User: What surface does this 85-residue minibinder cover on its target, a Streptococcus bacteriocin immunity protein?

Target: MDKRTEEILNKVYNLILDTEIHKNERDILLRYKTLLENTKNEQRVVMELSEALRQQAVSGIHSHKSMSPKVATFYKEIATYGELSKNLAQGLISFGITR

Starting binder: STPRERLEEKMGELPGDPDEERMLYTQVYALNAPIEYLDGRLAEIAAKDGKAEENPTYRFLYAKSQALKAIQTPIIFEVLEFEWQ

The predicted pose of the binder on its target:
């Protein structure tokens, strides 16, 4: 496990133990903690965690139950990790081909 | 003055622009429909093609879905920061 992934996992552990985060946020983090610990492809699992948190954030906006600030800070950090940026560049290239 | 009138006066003193917040919410919601459509198409292909990630149609739709999510994400960040005030 590389150093960056280890740092992400440590933040996941700390958030799971935080009494102020919402239950559904803790449930997501528990699931992805286990996946991160057991994966051969950490970068893919981090992308999947980022997607799960995006869906949770959108759901919270719709239901007026705002994402916990600590979880949102973590989400912002992993969303800019590089995989979303790579996929954006790939999507823009494909988008241009099919215009 | 009525309690409602006093509240309306204080709303004018709040930081941020209520029309900006409403616009941000609208942008988040507007992107949901195309994202959900694309992700639904991806799930259908994956259910029928055991090698979906090598399928050119799947890869194309996946790239589009990821691009829309990348556009939506910073807008979500702005909504979250607005709500934390």
């Amino acid at each position: 496990m590389d150093k960056r992934t280890e740092e992400i996992l440590n933040k996941v552990y700390n958030l799971i133990l935080d009494t102020e985060i919402h239950k559904n946020e803790r449930d997501i983090l528990l699931r992805y903690k286990t996946l991160l610990e057991n994966t051969k492809n950490e970068q893919r699992v981090v992308m999947e965690l980022s997607e799960a948190l995006r869906q949770q954030a959108v759901s919270g906006i719709h239901s007026h139950k705002s994402m916990s600030p600590k979880v949102a800070t973590f989400y912002k950090e992993i969303a800019t990790y590089g995989e979303l940026s790579k996929n954006l560049a790939q999507g823009l290239i494909s988008f241009g081909i099919t215009r | 003055s009525t309690p409602r009138e006093r509240l309306e006066e204080k709303m004018g003193e709040l930081p941020g622009d209520p029309d900006e917040e409403r616009m941000l919410y609208t942008q988040v919601y507007a992107l949901n429909a195309p994202i959900e459509y694309l992700d639904g198409r991806l799930a259908e292909i994956a259910a029928k093609d055991g090698k979906a990630e090598e399928n050119p149609t799947y890869r194309f739709l996946y790239a589009k879905s990821q691009a829309l999510k990348a556009i939506q994400t910073p807008i979500i960040f702005e909504v979250l920061e607005f709500e934390w005030q």

Reply: It covers a largely helical face and an adjoining loop. The target offers nonpolar V58 and I61, charged R44, E51 and R54, and a loop running from H64 to S68. All structures and outcomes here come from computation, not from experimental measurement.

User: Is predicted binding worse or better with V28A?

Reply: Worse. V28, in the binder's second helix, rests against the target's V58 and I61. With alanine, the binder cannot be placed reliably, which suggests that valine's extra bulk helps seat it.

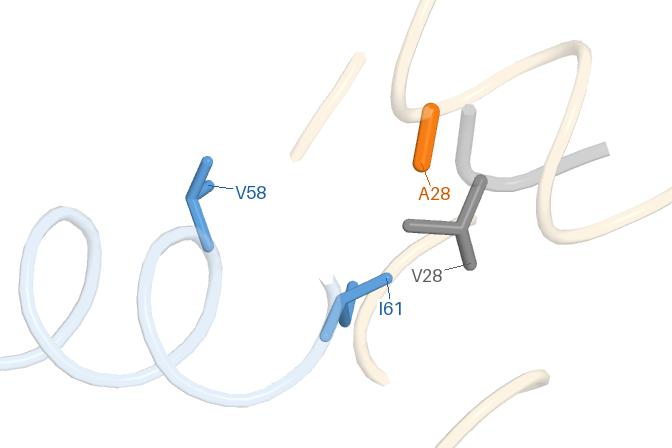
V28A beside target V58 and I61, with the old side chain gray, the new one orange and target residues blue. Here and below, any dashes link polar atoms that lie close in one sampled model; the discussion ignores those that don't recur across predictions.

User: Would you expect E83M to loosen the binder's hold?

Reply: No, the predicted hold is much tighter. In the third helix, glutamate lies against target S66 and hydrogen-bonds to it, whereas methionine reaches target I61 and H64 as well. A flexible, nonpolar chain probably fits this spot better. Elsewhere, binder T73 gains a hydrogen bond to target Y75 and binder L80 meets target S66, while binder E81 loses its salt bridge to target K76. This candidate becomes the best design so far.

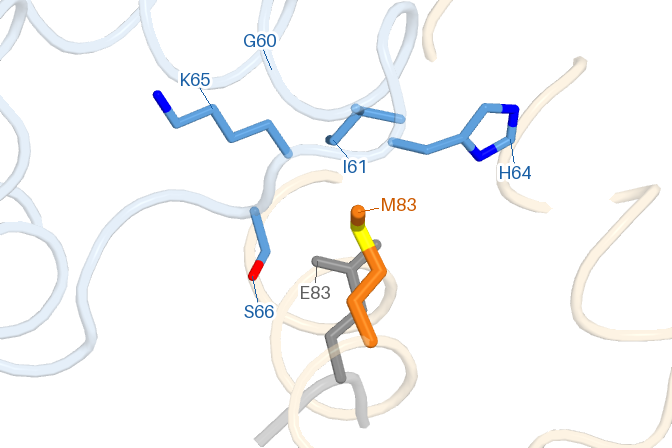
E83M with target G60, I61, H64, K65 and S66.

User: Does Y25W compromise binding relative to the best design so far?

Reply: Yes, it is predicted to. The tyrosine in the second helix leans on target I61, but tryptophan gives that up and only grazes target H64. The larger ring may be hard to accommodate.

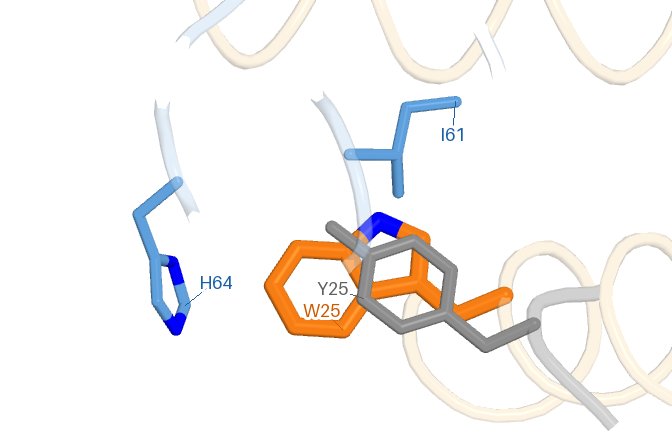
Y25W near target I61 and H64.

User: Is L80K expected to increase affinity?

Reply: No, a large decrease is expected. Leucine in the third helix nestles against target S66 and M67, while lysine lies against target I61 instead. The second helix picks up contacts, but binder M83 loses target S66, and binder W84 loses both target P69 and its hydrogen bond to the target's M67 backbone. Leucine seems to keep this end of the helix settled on the target's loop.

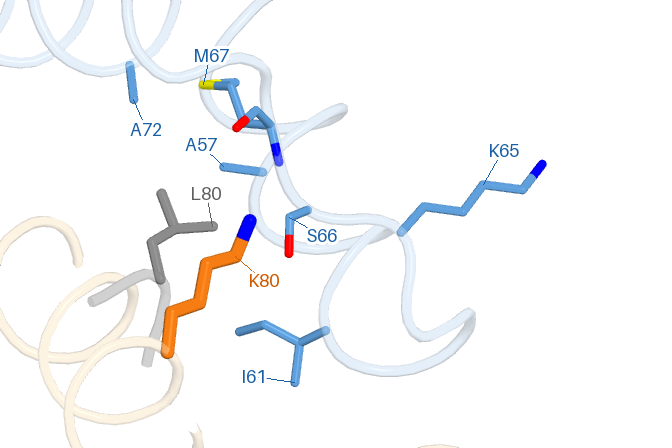
L80K among target A57, I61, S66, M67 and A72.

User: Does E78A impair binding?

Reply: No, predicted binding is left intact. Neither side chain makes lasting contact with the target from this third-helix position, which probably explains the tolerance. The binder keeps E78.

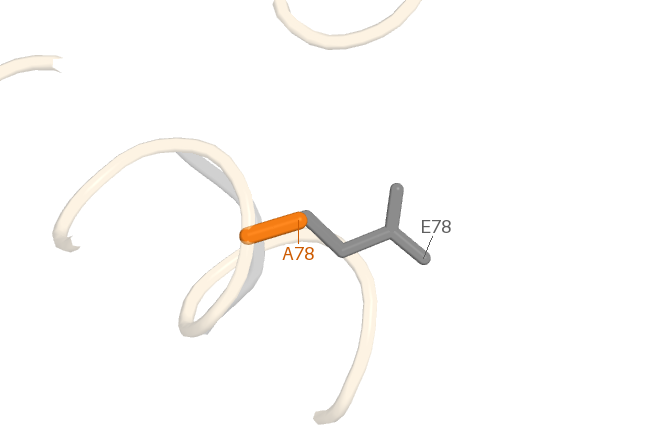
E78A, with no target residue close enough to be drawn.

User: Describe the predicted binding consequence of N32Y or two.

Reply: Steep decline. Asparagine in the second helix only brushes target R54 and V58. Tyrosine presses against V58, and binder R6 and K10 gain contacts with target H62 and H64, respectively. These added contacts do not explain the loss.

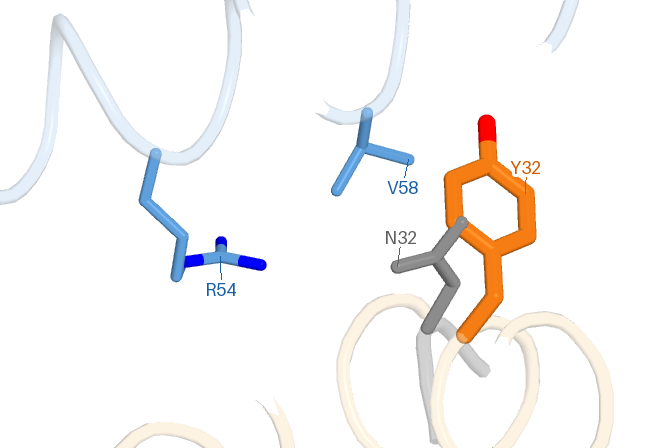
N32Y beside target R54 and V58.

User: Is binding worse or better with L80V?

Reply: Far worse, by prediction. Valine hardly reaches target S66 and M67, where leucine sits snugly, and a new contact between binder K10 and target H64 does not compensate. Being nonpolar is apparently not enough here; leucine's length and shape seem to matter too.

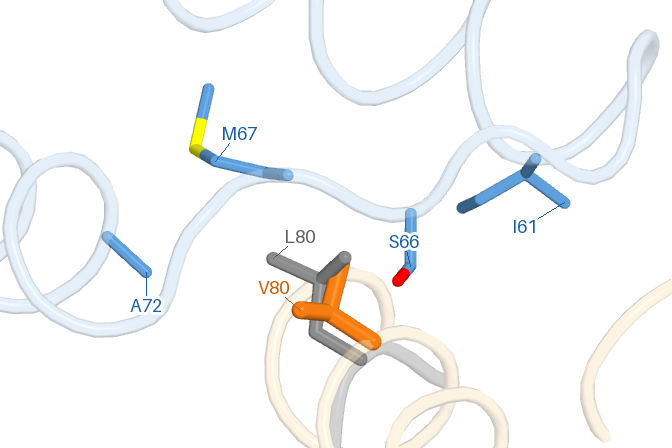
L80V with target I61, S66, M67 and A72.

User: Would you expect Y25K to loosen the hold?

Reply: No, it is predicted to tighten it. Lysine keeps tyrosine's contact with target I61, and binder Y29 now touches that residue too. A slender, flexible chain may leave its neighbours more room than either aromatic side chain does. Y25K is carried forward with E83M.

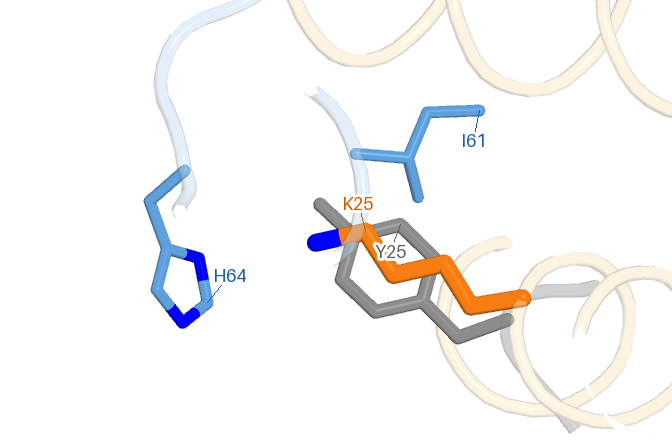
Y25K near target I61 and H64.

User: Does E13I compromise binding relative to Y25K+E83M?

Reply: No, it is a predicted improvement. Glutamate in this binder loop has no stable partner on the target, and isoleucine only skims target H64. Nearby, however, the backbones of binder M11 and G12 gain hydrogen bonds to target H62 and H64, respectively, and binder L14 settles against that same H64. Binder K25 and Y29 lose their contacts with target I61. The benefit probably comes from repositioning the binder's loop, and E13I joins the best design so far.

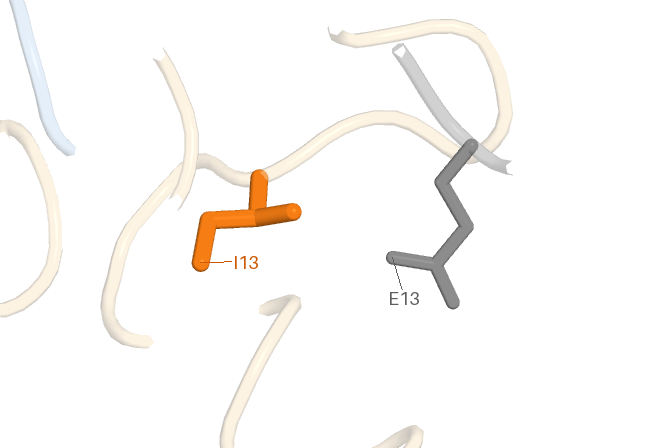
E13I, with the old binder laid onto the new pose and no target residue near enough to draw.

User: Is K69R expected to increase affinity?

Reply: No, little change is expected. From the third helix, either side chain forms a salt bridge with target E51 while lying near the like charge of target R54, so attraction and repulsion both presumably persist. Arginine packs less against E51, and binder R59 gains a hydrogen bond to target S94. Lysine stays.

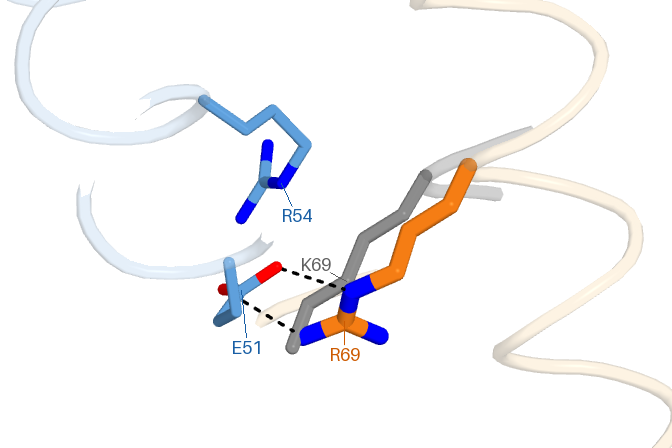
K69R beside target E51 and R54.

User: Does T73D impair binding?

Reply: No, modelled binding is about the same. Aspartate preserves the hydrogen bond from this third-helix position to target Y75, which may be what counts, since its added packing there brings no clear benefit. Threonine is retained.

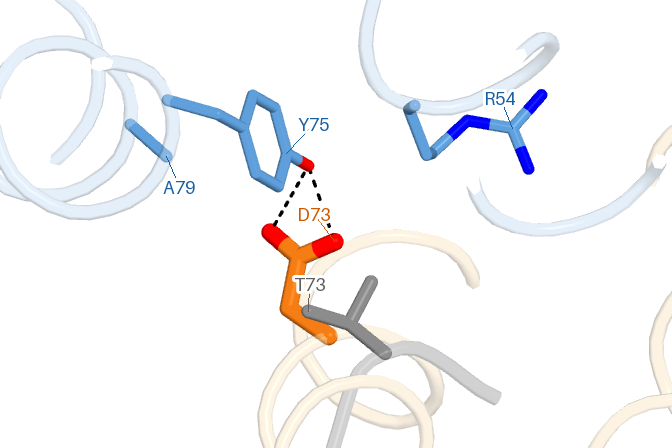
T73D with target R54, Y75 and A79.

User: What is the predicted binding consequence of M11I?

Reply: None. This first-helix residue hydrogen-bonds to target H62 through its backbone, which isoleucine does too. The salt bridge between binder E53 and target R44 disappears without evident cost. The substitution is not kept.

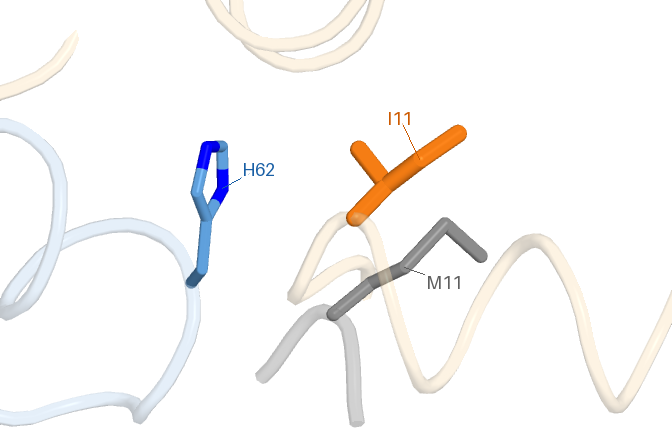
M11I next to target H62.

User: Is predicted binding worse or better with L14I?

Reply: Neither; it is essentially unchanged. Both residues rest on target H64 from the binder's loop, suggesting that this contact accepts either branching pattern in a nonpolar chain of this size. Leucine remains.

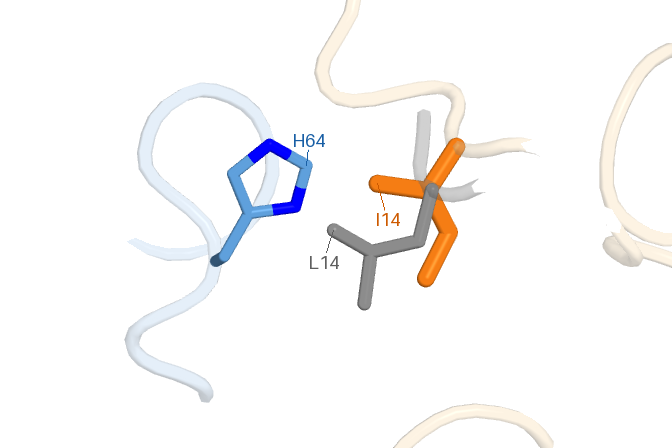
L14I next to target H64.

User: Would you expect G12A to loosen the hold?

Reply: Yes, the predicted hold loosens greatly. Glycine's backbone hydrogen-bonds to target H64, whereas the alanine candidate has no dependable bound arrangement. Glycine allows backbone angles that other residues disfavor, so an added methyl group may distort or crowd the binder's loop.

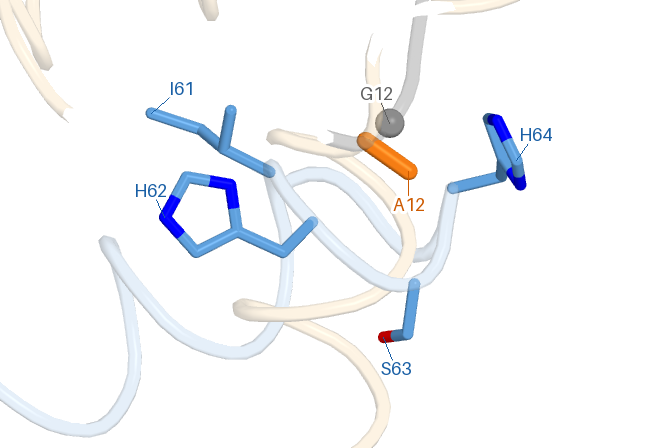
G12A laid onto the earlier design's pose, with target I61, H62, S63 and H64.

User: Does E53D compromise binding relative to the best design so far?

Reply: No, it matches it in the predictions. Although shorter, aspartate in this binder loop carries the same charge and still forms the salt bridge with target R44. Glutamate stays.

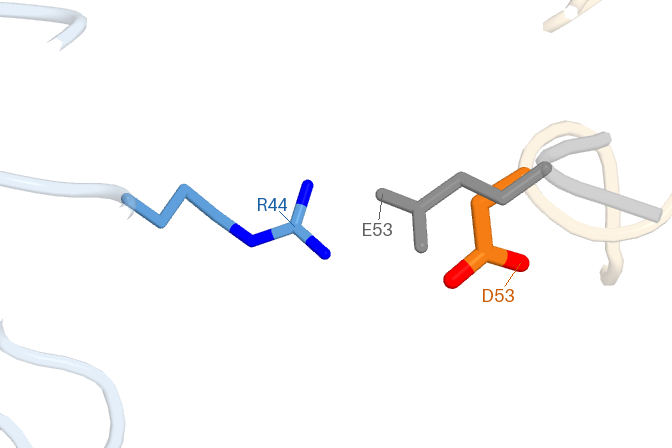
E53D near target R44, with the old binder laid onto the new pose.

User: Is M83Y expected to increase affinity?

Reply: No, a sharp decrease is expected. Methionine spans target I61, H64 and S66, but tyrosine keeps only S66. Binder L80 also loses target S66, and binder W84 its hydrogen bond to the target's M67 backbone, although binder A67 gains contact with target F95. The rigid ring probably cannot follow the surface as methionine does.

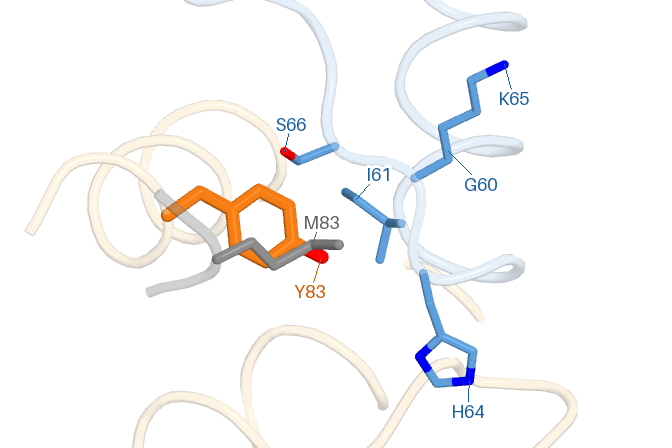
M83Y with target G60, I61, H64, K65 and S66.

User: Does F77M impair binding?

Reply: No, binding is predicted to hold steady. Phenylalanine in the third helix lies against target Y75 and K76, and methionine against target A72 and K76. Binder T73 now packs against target Y75 and binder W84 against target S68, perhaps making up for the missing ring. Phenylalanine is kept.

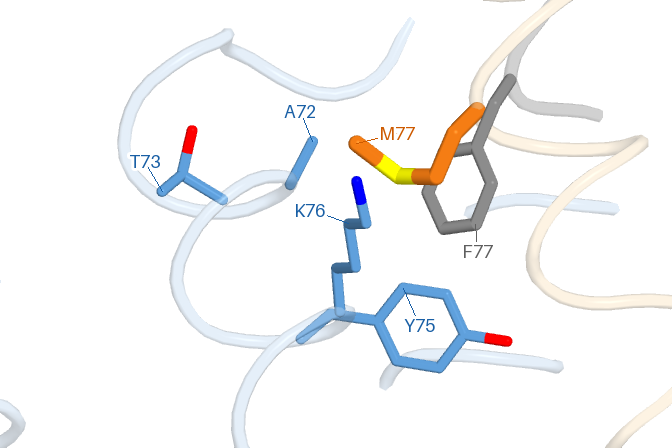
F77M among the target's A72, T73, Y75 and K76.

User: Which candidate ranks best overall?

Reply: E13I+Y25K+E83M, which is predicted to bind far better than the starting design, with a confidently modelled interface.

Its sequence: STPRERLEEKMGILPGDPDEERMLKTQVYALNAPIEYLDGRLAEIAAKDGKAEENPTYRFLYAKSQALKAIQTPIIFEVLEFMWQ

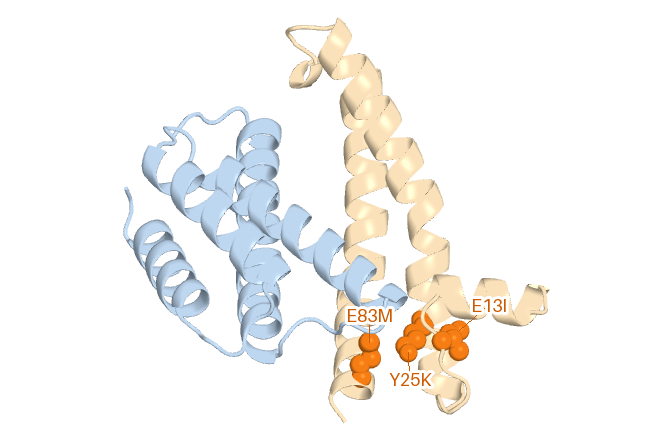
The whole final complex, with the target pale blue, the binder pale orange and the side chains of E13I+Y25K+E83M as orange spheres.

User: What does this target want from a binder?

Reply: The predictions favor well-fitted nonpolar side chains around the target's V58, I61 and adjoining loop: on the binder, valine at 28, leucine at 80 and methionine at 83. Binder I76, V79 and W84 extend that surface, though no substitution tests them.

They also favor a binder backbone that hydrogen-bonds to target H62 and H64, with glycine at 12, isoleucine at 13 and leucine or isoleucine at 14. At binder position 25, lysine ranks above both aromatics tried. Binder positions 11, 53, 69, 73, 77 and 78 each tolerate the one alternative examined.

The changes to avoid in the binder, by these predictions, are shortening V28 or L80, putting lysine at 80, adding even a methyl group to G12, and introducing tryptophan at 25 or tyrosine at 32 or 83.